Mutating a nanobody against a tetratricopeptide repeat protein

A lysine, long and positively charged, stands among the hydrophobic side chains of a site that is otherwise rich in acidic residues. It belongs to the target, a tetratricopeptide repeat protein from Alphaproteobacteria, and the binder designed against it was a nanobody of 126 residues. All structures and binding effects described here were computed, and only experiments could confirm them.

Target sequence: MIKHKSEPIISHNSWDALMVLAFFLIDAQRVEKALSILKGMHHINDQDEQVHKLLAYGHFQNGDAAQCLSHIDQFYKLIDDKQAIDGLEILRARALALQGDLQKAQDILERINKG

Starting binder: QVQLQESGGGLVQAGGSLTLSCAVSGLNLLGSIMGWFRQAPGKEREFVAAIVVLFGDTYYTDSVKGRFTISRDNAKNTVFLQMNSLKPEDTAVYYCAARNSLSTRYLRRAGGYDYWGQGTQVTVSS

The predicted pose of the binder on its target:
């Protein structure tokens, strides 16, 4: 068995640069490329909450509401600060609506508006 | 070299408003979490607000929710703190801080930030 030293395979700066790249690929509607990058990152380190957030957006754009919702849940499990994030809750509502769960989607949007 | 320069502090009556600015050089904000901290006389530096610049996600200490808004202007590489409904308890030196990471794990802790401004005084009179 080969034991790696403490040095990371991907530097901190490169890791963040890949997230920025994936964000703009999603924005440019190149979701398949964004998901390919993000899934590779997730395979290396599955404990990065921002990678889960990007996976949620990418899967939603690709029409996969179930995967979107799963990654949203993982984001909240990983953060120390358990506050709701408005943009992510709006995404949750959109994914729920895509699944036909319109009442849960509306409940979320009402909570954000009263917030 | 990373430099953070706060501006916009001053004296204001209770109920008034101020906007603090933090001009950033030497750092790309898109890869950063930007924060505001404050320190009142005789107290520890405390978290006020933060923004994950890439996503625009914002975080606030409870005592400022609904009154303060953190925002950014990526073209100017600048972060703002709009402070409304100011109270005497908001009197402090306000510090801009930068965390060169997108991870939210330590965003409420001063020790989680790599770069600091010199601070700007905000004084709220009753």
């Amino acid at each position: 068995m080969i034991k790696h030293k403490s040095e990371p395979i991907i530097s901190h700066n490169s890791w963040d640069a890949l997230m920025v790249l994936a964000f703009f690929l999603i924005d440019a509607q190149r979701v398949e490329k964004a998901l390919s990058i993000l899934k590779g990152m997730h395979h290396i380190n599955d404990q990065d909450e921002q990678v889960h957030k990007l996976l949620a957006y990418g899967h939603f754009q690709n029409g996969d509401a179930a995967q979107c919702l799963s990654h949203i849940d993982q984001f909240y499990k990983l953060i120390d600060d358990k506050q709701a994030i408005d943009g992510l809750e709006i995404l949750r509502a959109r994914a729920l609506a895509l699944q036909g769960d319109l009442q849960k989607a509306q409940d979320i949007l009402e909570r954000i508006n009263k917030g | 070299q990373v430099q953070l320069q706060e501006s916009g502090g001053g004296l204001v009556q209770a109920g008034g408003s101020l906007t603090l600015s933090c001009a950033v050089s030497g750092l790309n904000l898109l890869g950063s979490i930007m924060g505001w901290f404050r320190q009142a006389p005789g107290k520890e530096r405390e978290f006020v607000a933060a923004i994950v610049v890439l996503f625009g996600d914002t975080y606030y200490t409870d005592s400022v929710k609904g009154r303060f808004t953190i925002s950014r202007d990526n073209a100017k590489n600048t972060v703002f703190l709009q402070m409304n409904s100011l109270k005497p308890e908001d009197t402090a030196v306000y510090y801009c801080a930068a965390r060169n990471s997108l991870s939210t794990r330590y965003l409420r802790r001063a020790g989680g930030y790599d770069y600091w401004g010199q601070g700007t005084q905000v004084t709220v009179s009753s």

Residues are numbered sequentially along each chain, without an antibody numbering scheme. In the starting model, all three of the binder's variable loops met the target. CDR1 touched Phe24, CDR2 covered the surface around Phe23 and Lys53, and CDR3 ran past the acidic Asp16, Glu49, Asp80 and Asp81. Each mutant was built from the current lead, meaning the best design up to that point, and compared with it.

The R105P mutant, set against the starting design, was predicted to be an equivalent binder. Arg105 in CDR3 had formed a salt bridge with target Asp80, which proline only grazed. Elsewhere, binder Tyr106 gained a backbone hydrogen bond to Asp80, and binder Leu102 stopped packing against target Asp16. These changes may have cancelled, or the bridge may have been worth little. Arginine stayed.

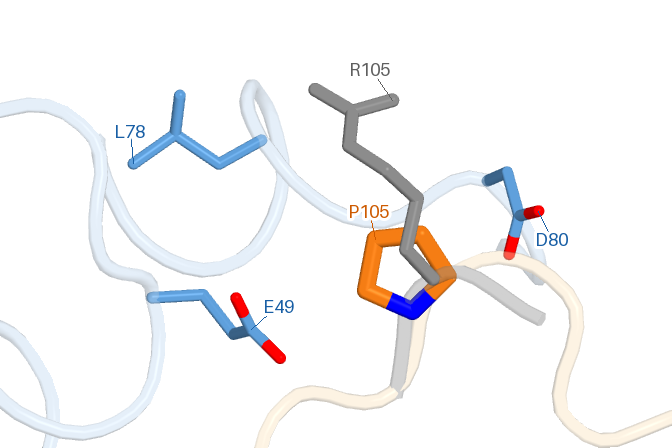
R105P near target Glu49, Leu78 and Asp80, with the old side chain in gray, the new one in orange and target residues in blue. Here and below, any dashes link polar atoms that lie close in one sampled model; the discussion ignores those that don't recur across predictions.

With the binder carrying R99K, its predicted affinity rose, and this mutant became the current lead. Neither arginine nor lysine at this CDR3 position held a steady contact with the target, so the contacts do not explain the gain.

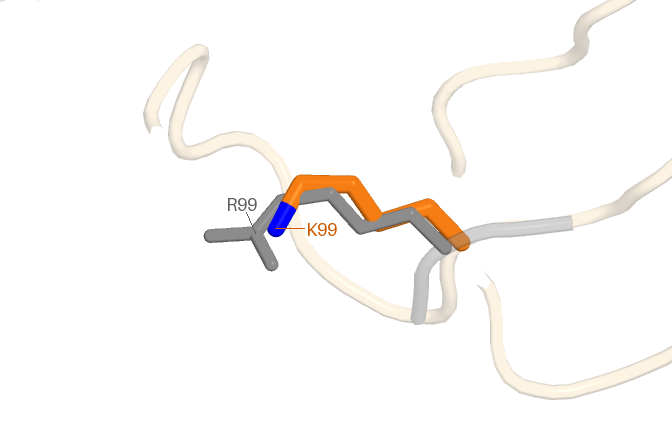
R99K, with no target residue near enough to be drawn.

Computed affinity following T104S was maintained. Threonine and serine at this CDR3 position both hydrogen-bonded to target Glu49 through backbone and side chain. The two differ only by a methyl group, which apparently contributed little here. The current lead kept threonine.

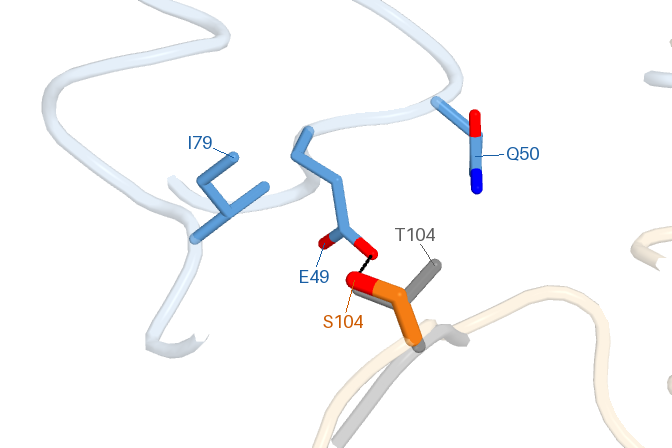
T104S beside target Glu49, Gln50 and Ile79.

Following F55W, the binder was predicted to bind far less tightly, and the mutation was dropped. Phe55 in CDR2 lay against target Phe23, Gln50, Lys53 and Leu54. Tryptophan reached the same residues, and binder Leu54 even added a contact with target Phe24, so no lost partner explains the result. Perhaps the larger indole ring fitted poorly among these helical residues. Touching the same neighbours does not guarantee an equally good fit.

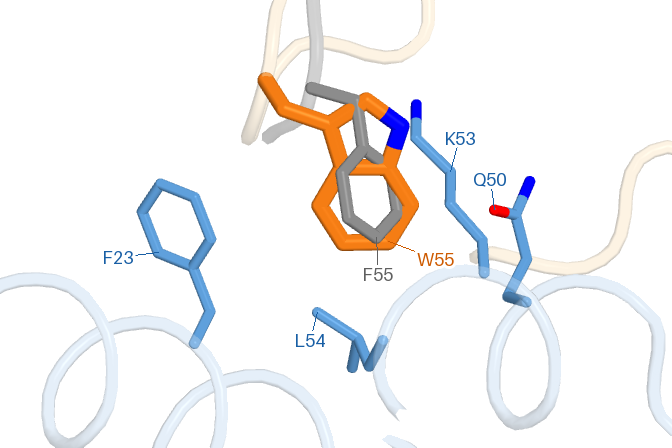
F55W among target Phe23, Gln50, Lys53 and Leu54.

The G31L mutant was modelled as a weaker binder than the current lead and was set aside. Gly31 in CDR1 had only brushed target Asp16, whereas leucine packed against it. Covering a carboxylate with hydrocarbon displaces water without supplying a polar partner, which may have been the cost. The loop may also have needed glycine's backbone freedom.

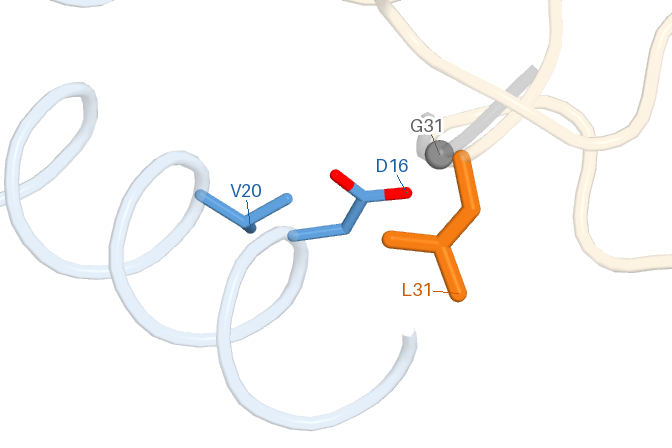
G31L next to target Asp16 and Val20.

When the binder carried L102I, its expected affinity fell, so leucine was retained. Leu102 in CDR3 had rested on target Asp16 and Met19. Isoleucine kept the Met19 contact and the backbone hydrogen bond to target Gln50, but its packing moved from Asp16 to Gln50. Since the two side chains are isomers, the likely cause was shape: isoleucine branches closer to the backbone.

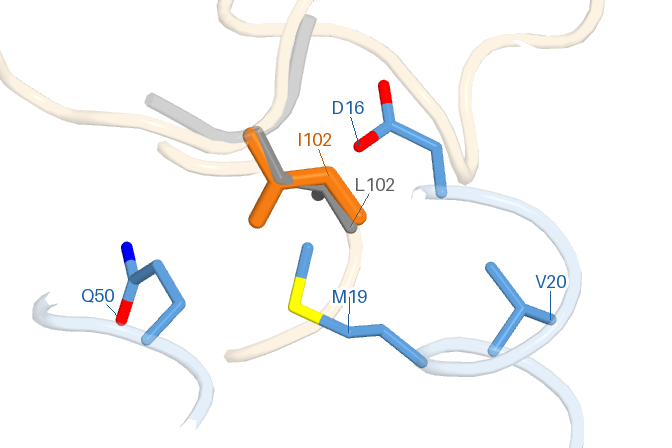
L102I with target Asp16, Met19, Val20 and Gln50.

Predicted affinity following S101R increased, and the mutation joined R99K in the current lead. Ser101 in CDR3 had scarcely reached target His12 and Asp16. Arginine packed against both, hydrogen-bonded to His12 and formed a salt bridge with Asp16, while binder Leu102 gained a backbone hydrogen bond to that aspartate. Unlike the leucine tried at position 31, arginine offered Asp16 a complementary charge, which plausibly explains the benefit.

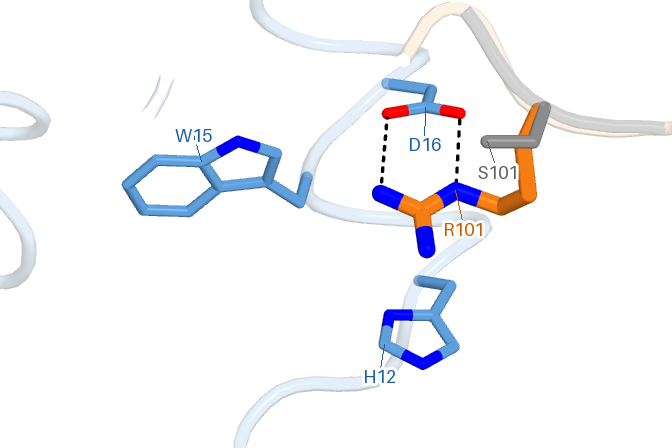
S101R alongside target His12, Trp15 and Asp16.

Following R105K+A110D, the binder was expected to bind about as tightly as the current lead, and neither CDR3 mutation was adopted. In this lead's model, Arg105 only skimmed target Glu49 and Asp80, and lysine did likewise. Position 110 had no lasting contact as alanine or aspartate, so the interface changed little.

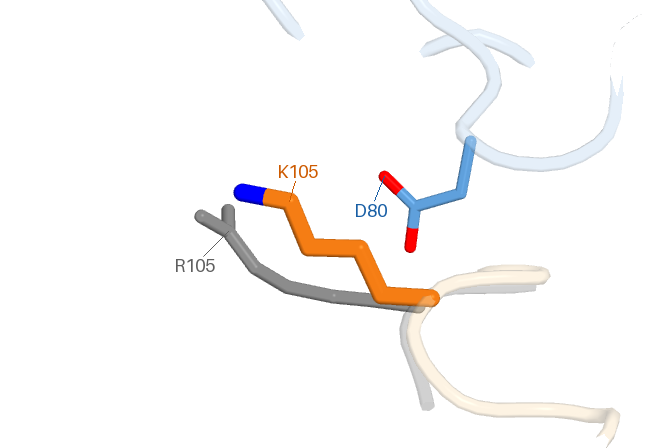
R105K near target Asp80.

The Y59R+R105S mutant was computed to be an equivalent binder and was not carried forward. Tyr59 in CDR2 had lain against target Gln83 and Ile85. Arginine instead packed against Asp81 and Gln83, formed a salt bridge with Asp81 and hydrogen-bonded to the target backbone at Asp81, Gln83 and Ala84. However, binder Thr58 lost its backbone hydrogen bond to Gln83, and Ser105 remained peripheral. The new polar contacts may simply have repaid what was lost, including the cost of shedding water.

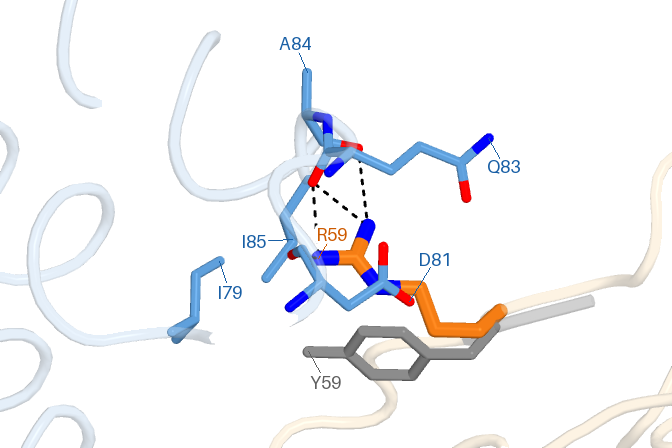
Y59R with target Ile79, Asp81, Gln83, Ala84 and Ile85.

With T104V in the binder, predicted affinity held steady, and the current lead stood. Valine, which replaces threonine's hydroxyl with a methyl, lost the side-chain hydrogen bond to target Glu49, kept the backbone one and packed against Glu49 and Ile79. Binder Leu54 gained contact with target Phe24, and hydrogen bonds involving backbone appeared from binder Tyr60 to target Gln83 and from binder Arg105 to target Gln47. Binder Tyr59 lost its packing against Gln83. The exchange was apparently about even.

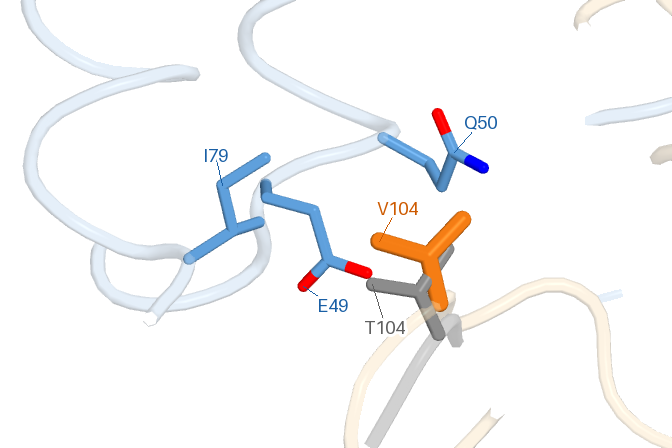
T104V beside target Glu49, Gln50 and Ile79.

Modelled affinity following L54M+L102Y decreased sharply, and the pair was discarded. Leu54 in CDR2 had covered target Val20 and Phe23, while binder Leu102 sat against Asp16 and Met19. The mutant could not be placed reliably on the target, leaving no new contacts to interpret. Longer or bulkier side chains may have crowded this helical surface, but neither mutation can be blamed individually.

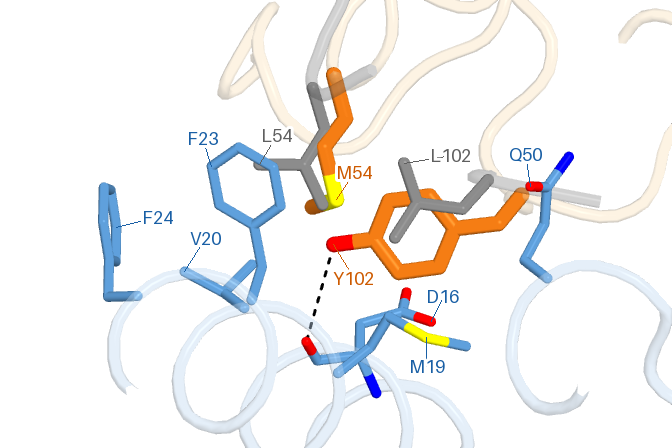
L54M+L102Y with target Asp16, Met19, Val20, Phe23, Phe24 and Gln50.

Following D57H, the binder was predicted to hold the target far less tightly, so aspartate stayed. Asp57 in CDR2 had formed a salt bridge with target Lys53 and touched Ile85. Histidine still contacted both and hydrogen-bonded to the lysine, but it has no negative charge. The size of the loss suggests that the charge pairing mattered and that a hydrogen bond was a poor substitute.

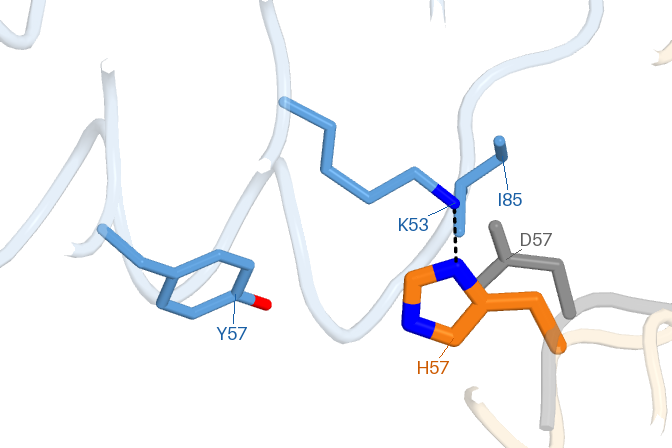
D57H near target Lys53, Tyr57 and Ile85.

The T104V+G112E mutant was predicted to be a stronger binder than the current lead, and both mutations were carried forward. Val104 again packed against target Glu49 and Ile79, with the same gains at binder Leu54, Tyr60 and Arg105, and this time Tyr59 lost nothing. Glu112 in CDR3, like the glycine before it, made no stable target contact. Because T104V alone had been neutral in the same background, G112E appeared to make the difference, by itself or together with valine. No direct contact shows how.

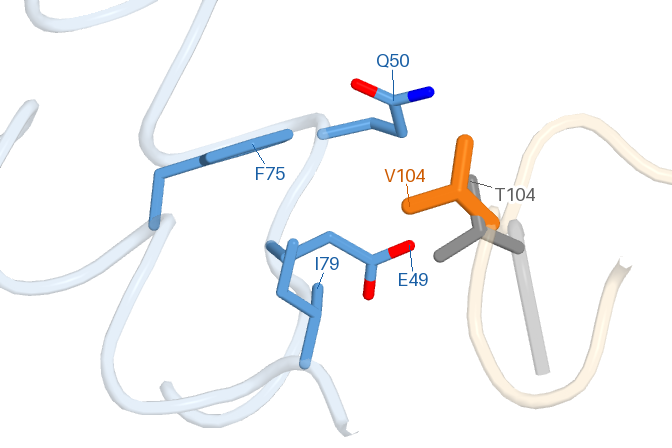
T104V, from T104V+G112E, with target Glu49, Gln50, Phe75 and Ile79.

When the binder carried Y106G, its computed affinity stayed about level, and tyrosine was kept. Removing this CDR3 ring ended its packing against target Asp80, but the backbone hydrogen bond survived, and binder Arg109 gained a salt bridge with the same aspartate. Either the ring added little or the new bridge compensated.

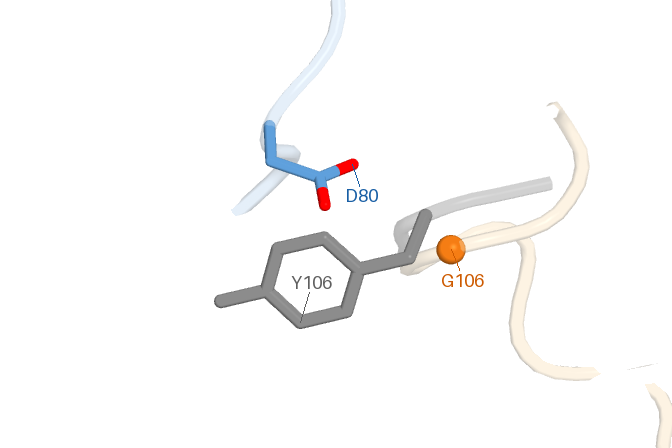
Y106G next to target Asp80.

Expected affinity following L102G dropped steeply, and the mutant was rejected. Glycine made only glancing contact with target Asp16, Glu49 and Gln50, losing leucine's packing and its backbone hydrogen bonds. The changes spread: binder Arg101 no longer packed against Asp16, Tyr60 lost its bond to target Gln83, and binder Leu54 shifted from target Phe24 to Met19. Leu102 probably served as an anchor that positioned other parts of the interface.

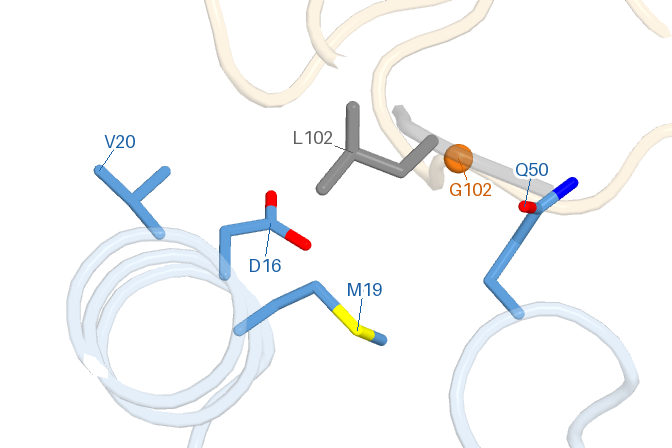
L102G among target Asp16, Met19, Val20 and Gln50.

Following L30H, the binder was predicted to bind about as tightly as the current lead, which remained unchanged. Leucine and histidine at this CDR1 position both leaned on target Phe24, suggesting that the contact accepted either an aliphatic side chain or a polar ring.

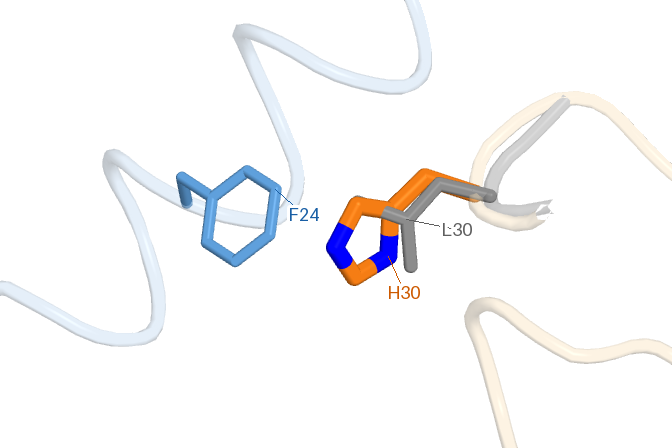
L30H beside target Phe24.

The best design overall was R99K+S101R+T104V+G112E, with all its mutations in CDR3. It was predicted to bind far better than the starting design, and its interface was modelled with confidence.

Final binder: QVQLQESGGGLVQAGGSLTLSCAVSGLNLLGSIMGWFRQAPGKEREFVAAIVVLFGDTYYTDSVKGRFTISRDNAKNTVFLQMNSLKPEDTAVYYCAAKNRLSVRYLRRAGEYDYWGQGTQVTVSS

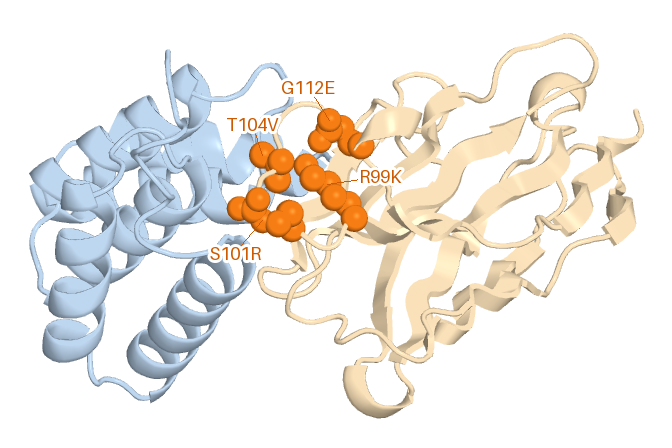
The final complex, with the target in pale blue, the binder in pale orange and the side chains that differ from the start as orange spheres.

For this target, the predictions favored closely fitted hydrophobic side chains together with matched charges. The fitted residues were binder Phe55, against target Phe23 and Leu54, and binder Leu102, against target Asp16 and Met19. The charges were an aspartate at binder position 57 facing target Lys53 and an arginine at 101 reaching target Asp16 and His12. Lys99 and the pairing of Val104 with Glu112 were also favored, for less evident reasons. Binder positions 30, 59, 105 and 106 tolerated the substitutions tried without improving. The models argued against enlarging Phe55, reshaping or removing the Leu102 side chain, combining Met54 with Tyr102, giving up the charge of Asp57, or replacing Gly31 with a hydrophobic side chain that presses on target Asp16.